Mutating a nanobody against a hydrogenase maturation protease

Target, from Planctomycetota (possibly one domain of the protein): MKLAALVIGLGNTLRGDDALGPIAAERVRQVVDPQAVRVINRCEPTPDLALELSKTGRAVFLDASIEGPADRVLVRRLQETHAAEALGHQLSLGTLLSLTRRLYDDVPEAFAITFPGRTFELSDRCLTPEAESAVATMVAKTLRVIESKQVIADA

Starting nanobody: QVQLQESGGGLVQAGGSLRLSCAASGSIFRDNTMGWYRQAPGKEREFVATITRLGIPVYADSVKGRFTISRDNAKNTVYLQMNSLKPEDTAVYYCAVDPVDLDRPYDDFAYWGQGTQVTVSS

Predicted starting complex, target first:
Amino acid sequence: MKLAALVIGLGNTLRGDDALGPIAAERVRQVVDPQAVRVINRCEPTPDLALELSKTGRAVFLDASIEGPADRVLVRRLQETHAAEALGHQLSLGTLLSLTRRLYDDVPEAFAITFPGRTFELSDRCLTPEAESAVATMVAKTLRVIESKQVIADA
Amino acid sequence: QVQLQESGGGLVQAGGSLRLSCAASGSIFRDNTMGWYRQAPGKEREFVATITRLGIPVYADSVKGRFTISRDNAKNTVYLQMNSLKPEDTAVYYCAVDPVDLDRPYDDFAYWGQGTQVTVSS
């Protein structure tokens, strides 16, 4: 049986609010069926994730952002993007999805769930109070996305 | 039209318990994540707990271990059992629906009830 969902925490756990993605992802891991939902942590998107993405129908990326509405969790459906952008810069999630289709001809519905980080420096506390309070919301939104009973076709 | 009706709030001494209820229309309830948020005077509204369509709860760290969220799908009702209450739990508690519409980019459109006051005296 293929995985129902893949959850990917992005960020460096040693750098303040950049730990937000991995922290939220680990809390998702604690409440899901590990035979149905796989959770992976990475500092940044890498091409090897294309294989994992090809094995699931639904993927959620959890990350801190540097821009966005203050104190709000953003849920976005991701779209494939053309490879020209990726070849010159770090791998974007849209380019990772395009790579997944090119290599394996199978791409999940993918979502990014983000919250704007306030600090990315080492500290005694992993997250700012704002980011700490956002973790639970990010987990709740992730669970809602992976439990959705219906895929919206041709949206 | 969305209808959310909270009940069960009141005045209680520290260490006491309250059980909040929220009845929702059936079409809003059965497919959606249900939740509780709270707002103390002079503070931003904060997440308390949610429970998914499949019954998986998520709690804010400040209430984990003391509060239990549950849902009764036959009654279209979500509950929040609040034990070991502290003065810091004093707030208006709002029932909320977290929409399942995957095309929405934000959570700004969650439906909210009118709220029920919880006051915890020291």
């Amino acid at each position: 049986m293929k995985l129902a969902a893949l959850v990917i925490g992005l960020g460096n756990t040693l750098r303040g609010d950049d730990a937000l993605g991995p922290i939220a992802a680990e809390r998702v891991r604690q409440v899901v069926d590990p035979q149905a939902v796989r959770v992976i942590n990475r500092c940044e998107p890498t091409p090897d994730l294309a294989l994992e993405l090809s094995k699931t129908g639904r993927a959620v990326f959890l990350d801190a952002s540097i821009e966005g509405p203050a104190d709000r969790v953003l849920v976005r459906r991701l779209q494939e993007t053309h490879a020209a952008e990726a070849l010159g810069h770090q791998l974007s999630l849209g380019t990772l999805l395009s790579l997944t289709r090119r290599l394996y001809d199978d791409v999940p519905e993918a979502f990014a769930i983000t919250f704007p980080g306030r600090t990315f420096e080492l500290s005694d506390r992993c997250l700012t109070p704002e980011a700490e309070s956002a973790v639970a919301t990010m987990v709740a939104k992730t669970l809602r996305v992976i439990e959705s009973k219906q895929v919206i076709a041709d949206a | 039209q969305v209808q959310l009706q909270e009940s069960g709030g009141g005045l209680v001494q520290a260490g006491g318990s309250l059980r909040l209820s929220c009845a929702a229309s059936g079409s809003i309830f059965r497919d959606n994540t249900m939740g509780w948020y709270r707002q103390a005077p002079g503070k931003e509204r904060e997440f308390v707990a949610t429970i998914t369509r499949l019954g998986i709860p998520v709690y804010a760290d400040s209430v984990k271990g003391r509060f239990t969220i549950s849902r009764d799908n036959a009654k279209n009702t979500v509950y929040l059992q609040m034990n070991s209450l502290k003065p810091e739990d004093t707030a208006v508690y709002y029932c909320a629906v977290d929409p399942v519409d995957l095309d929405r980019p934000y959570d700004d459109f969650a439906y909210w009830g009118q709220g029920t006051q919880v006051t915890v005296s020291s």

The site centred on the target's helical stretch from Glu132 to Glu147, with Arg27 and Val31 nearby, plus strands and loops around Arg72 to Arg77 and Phe111. The nanobody's CDR2 lay against the helix, while CDR3 reached the strands and formed salt bridges with Arg72, Arg77 and Lys141. All structures and binding effects here were computed, not observed. Numbering is sequential along each chain rather than by an antibody scheme, and mutations are always in the binder.

D103R ranked level with the starting design and was not kept. In CDR3, Asp103 had formed a salt bridge with the target's Arg77, whereas the arginine only grazed Ala153. The bridge seemed dispensable, or was offset by new contacts from binder Leu102 to Ile152 and binder Arg53 to Lys149.

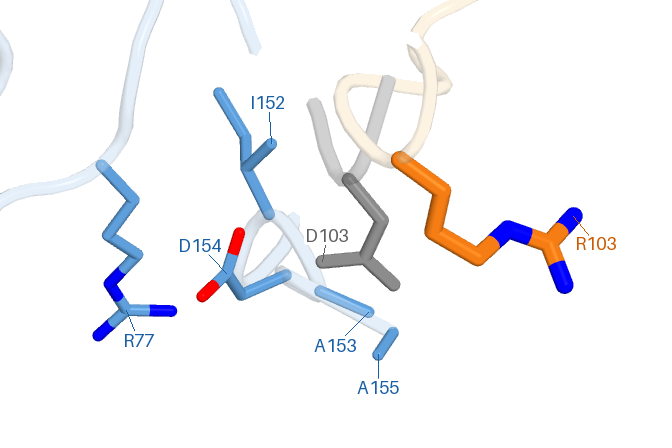
D103R near target Arg77 and Ala153, with the old side chain gray, the new one orange and target residues blue. These views use one predicted model apiece and draw its polar contacts as dashes; the text counts only contacts that most of the models share.

The CDR2 pair L54Y and I56F scored far below the start. Leu54 had rested on the target's Glu147 and hydrogen-bonded to it through the backbone, while Ile56 sat against Val31 and Leu143. The variant could not be placed reliably. Two aromatic rings may have crowded the helix, but neither was tested alone.

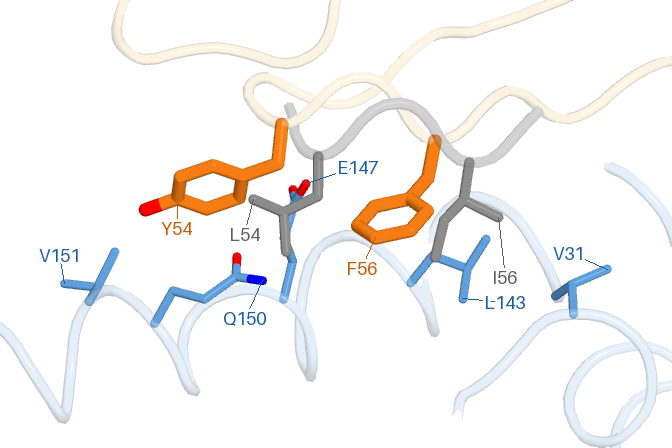
L54Y and I56F with target Val31, Leu143 and Glu147.

L54Y with D98Y was computed to be strongly unfavorable, and gave no dependable binding mode. Besides altering the Glu147 contact, it removed the CDR3 carboxylate that paired with the target's Lys141. Tyr54 was common to this variant and the last, which made it a suspect without proving the case.

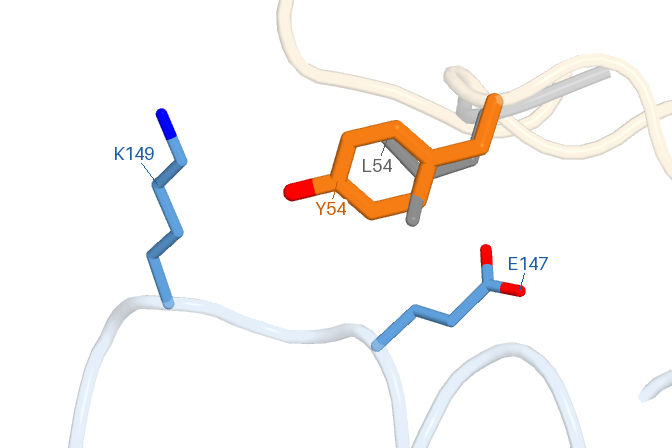
L54Y beside target Glu147 and Lys149.

D98I and P99Q together ranked lower than the start. Ile98 still touched the target's Lys141 but could not form a salt bridge, and Gln99 lost the backbone hydrogen bond Pro99 had made to Arg144. Binder Val58 also slipped off Ala136 and Ala140, suggesting that the disturbance spread beyond CDR3.

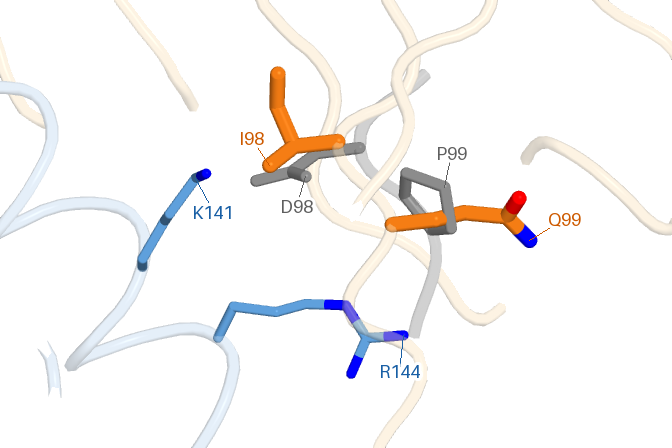
D98I and P99Q with target Lys141 and Arg144.

With V100E and L102Q, predicted binding was essentially unchanged, so the start remained the running best. Glu100, like the valine, only brushed the target's Arg144, and it gained no salt bridge. Gln102 gave up leucine's contacts with Phe111 and Ser148, and the binder's Asp103 let go of Arg77. This edge of the interface appeared fairly forgiving.

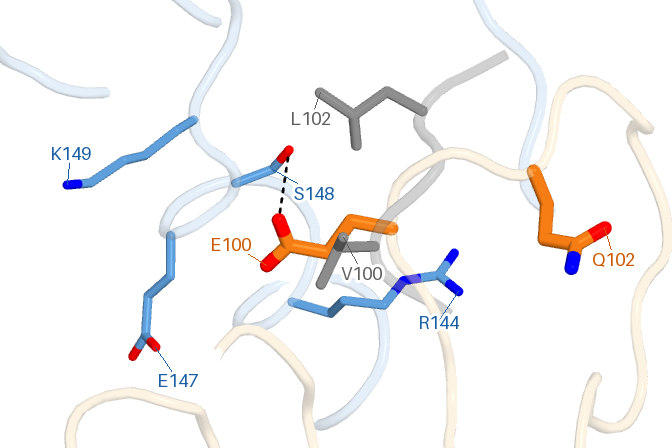
V100E and L102Q near target Arg144, Ser148 and Lys149, with the old binder laid onto the new pose.

Combining T50H and D107E was predicted to impair binding severely, and no trustworthy complex emerged. Thr50 in CDR2 had sat against the target's Ala140, while Asp107 in CDR3 only skimmed Val73 and Lys141. A histidine ring may not have fitted against the helix, though the longer acid could also have contributed.

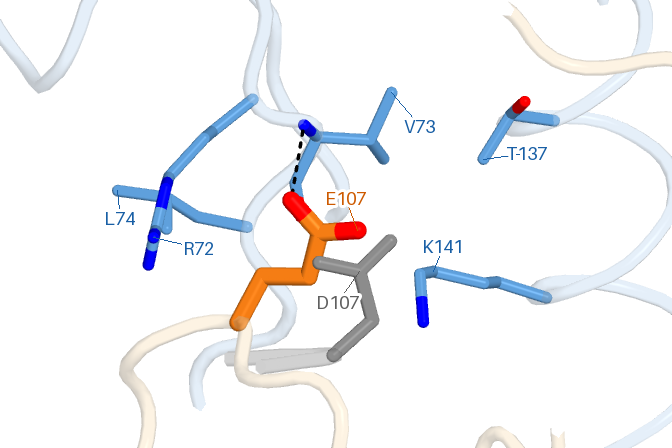
D107E with target Arg72, Val73 and Lys141.

V100I alone scored about the same as the start and was set aside. The extra methylene group found little to do, as the side chain remained in marginal contact with the target's Arg144 and just reached Gln150.

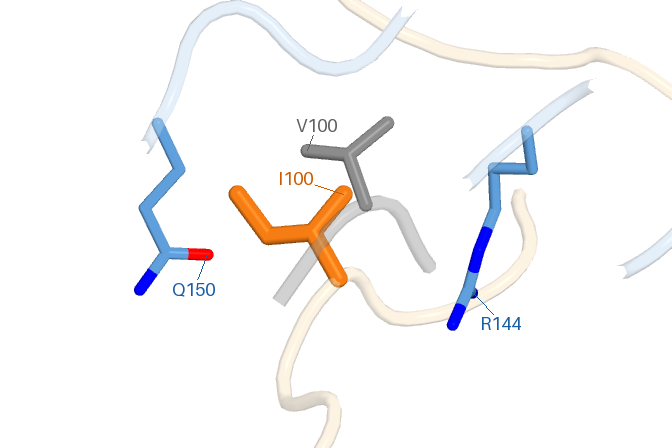
V100I beside target Arg144 and Gln150.

L54I plus L102K was predicted to diminish binding. Ile54 touched the target's Glu147 and Ile152 but lost the backbone hydrogen bond. Lys102 left Phe111 and Ser148 and brought a positive charge toward Arg77. The binder's Pro99 and Asp103 also lost their bonds to Arg144 and Arg77. Since glutamine at 102 had been tolerated, losing the leucine's contacts was probably not the whole explanation.

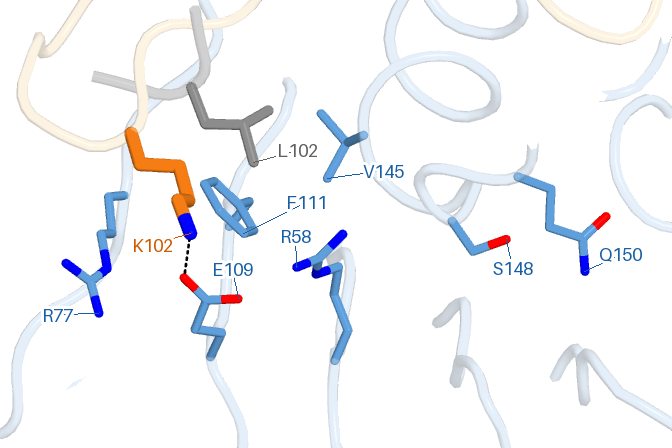
L102K with target Arg77, Phe111 and Ser148.

P99L with V100I ranked higher than the start and became the running best. Leu99 gave up proline's backbone hydrogen bond to the target's Arg144 and made only glancing contact, but Ile100 now settled against Arg144 and Val151. V100I had been neutral alone, so the gain appeared to need Leu99, perhaps because replacing proline let the loop reposition its neighbour.

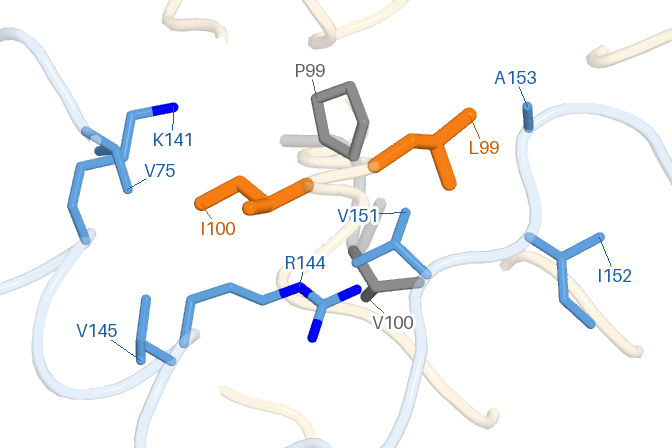
P99L and V100I with target Arg144 and Val151.

Adding T52S and D103R was predicted to boost binding further, and both were carried forward. In CDR2, Ser52 kept threonine's hydrogen bond to the target's Glu147 while shedding its packing against Leu143 and Glu147. Arg103 traded the Arg77 bridge for a light touch on Gln150. New hydrogen bonds ran from the binder's Arg53 backbone to Glu147, its Ile100 backbone to Arg144, and its Asp101 to Gln150. D103R had been neutral earlier, which hinted at the serine, but the loop had changed since then.

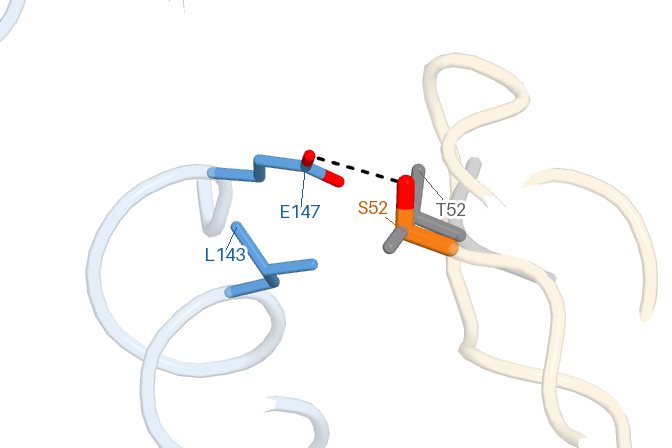
T52S with target Leu143 and Glu147.

L54Q and D101Y scored far below the new running best, leaving the binder's position uncertain. Leu54 had again been supplying packing and a backbone hydrogen bond at the target's Glu147, and Asp101 had bonded to Gln150. Either the polar glutamine or the bulky tyrosine could have been responsible.

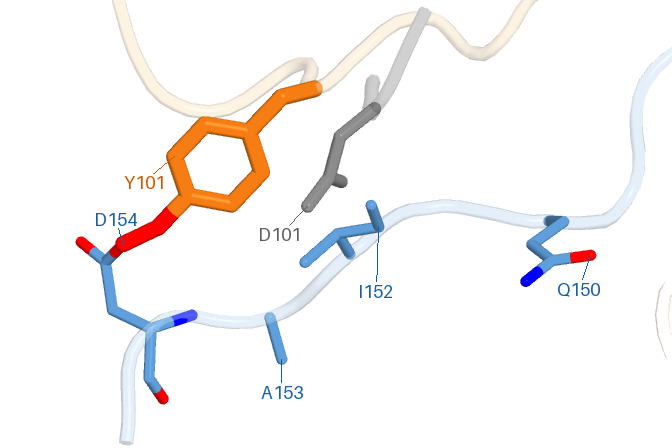
D101Y near target Gln150 and Ile152.

On its own, V58D was computed to be highly unfavorable. This CDR2 valine had covered the target's Ala136, Val139 and Ala140, and the variant yielded no convincing complex. The likely reason was the cost of burying a carboxylate against a nonpolar patch with no partner for its charge.

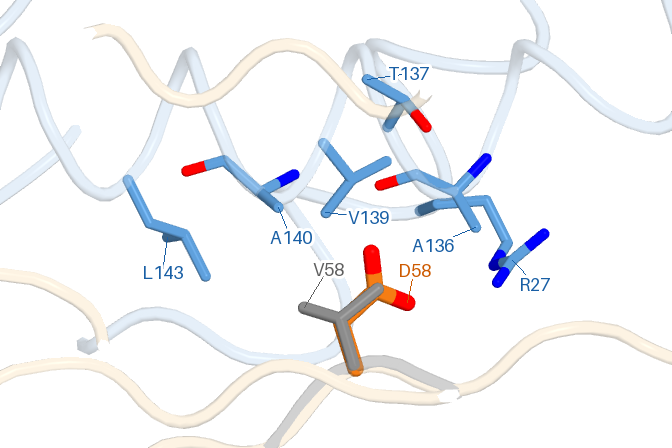
V58D with target Ala136, Val139 and Ala140, the variant laid onto the earlier design's pose.

S52Y ranked far lower than the running best and could not be positioned with confidence. Serine had hydrogen-bonded to the target's Glu147. Tyrosine also carries a hydroxyl, but at the far end of a ring. Since both threonine and serine had fitted, the position probably had room only for something small.

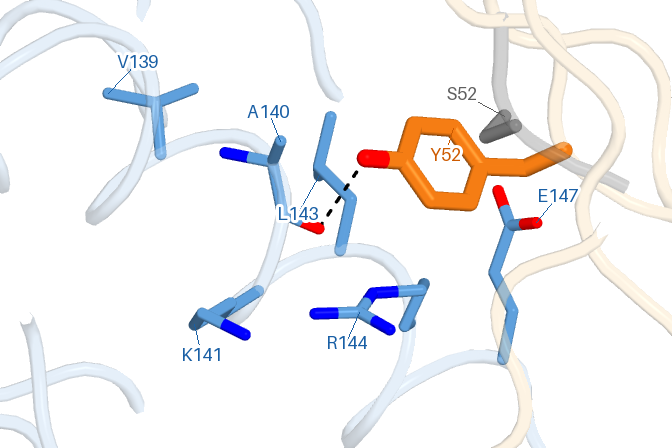
S52Y with target Leu143 and Glu147.

I100P was predicted to improve binding and became the running best. Ile100 had contacted the target's Val75, Lys141 and Arg144, with a backbone hydrogen bond to the last, whereas proline kept only the packing against Arg144. Binder Tyr106 picked up Val75 and Lys141, and binder Arg103 met Ile152, although other contacts, including the Gln150 hydrogen bond, were lost. Proline may have stiffened CDR3 in a suitable shape; the contacts alone did not explain the gain.

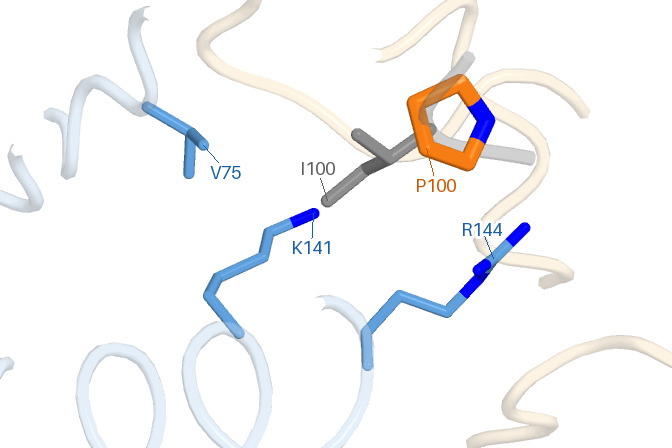
I100P with target Val75, Lys141 and Arg144.

D31T with P100V scored below the running best. Asp31 in the binder's CDR1 had formed a salt bridge with the target's Lys149, and threonine made no lasting contact. Val100 only grazed Arg144, and the binder's Arg53 and Asp98 lost packing against Lys149 and Lys141. Both the missing charge and a looser loop were plausible causes.

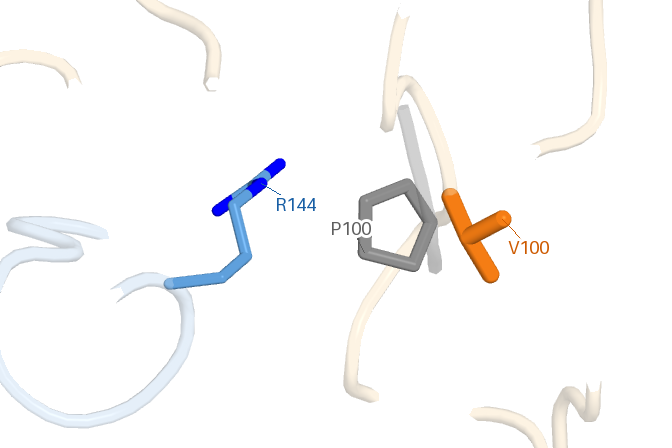
P100V beside target Arg144.

The best design overall carried T52S, P99L, V100P and D103R. It ranked far higher than the start, with a confidently predicted interface.

Final nanobody: QVQLQESGGGLVQAGGSLRLSCAASGSIFRDNTMGWYRQAPGKEREFVATISRLGIPVYADSVKGRFTISRDNAKNTVYLQMNSLKPEDTAVYYCAVDLPDLRRPYDDFAYWGQGTQVTVSS

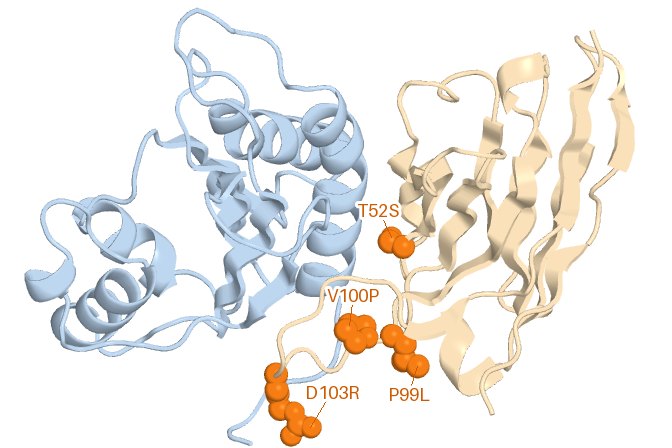
The final complex, with the target pale blue, the binder pale orange and side chains that differ from the start as orange spheres.

Taken together, the predictions favored a close, uncharged fit against the target's helix, with binder Phe47, Thr50, Ile56 and Val58 covering the surface from Ala136 to Leu143. Position 52 called for a small hydroxyl side chain, which joined the backbone of Arg53 and Leu54 in holding the target's Glu147. Around that core, the preferred design placed acids at binder positions 31, 61, 98 and 108, opposite Lys149, Arg27, Lys141 and Arg72, though none was tested singly. In CDR3, the models favored Leu99 followed by Pro100 against the target's Arg144, with Tyr106 on Val75 and Lys141. Positions 102 and 103 were more permissive.

The clearest things to avoid were a negative charge at binder position 58 and a large ring at 52. Replacing Leu54 or Asp98, or enlarging Thr50 or Ile56, also looked risky in the predictions, but that evidence came only from paired mutations.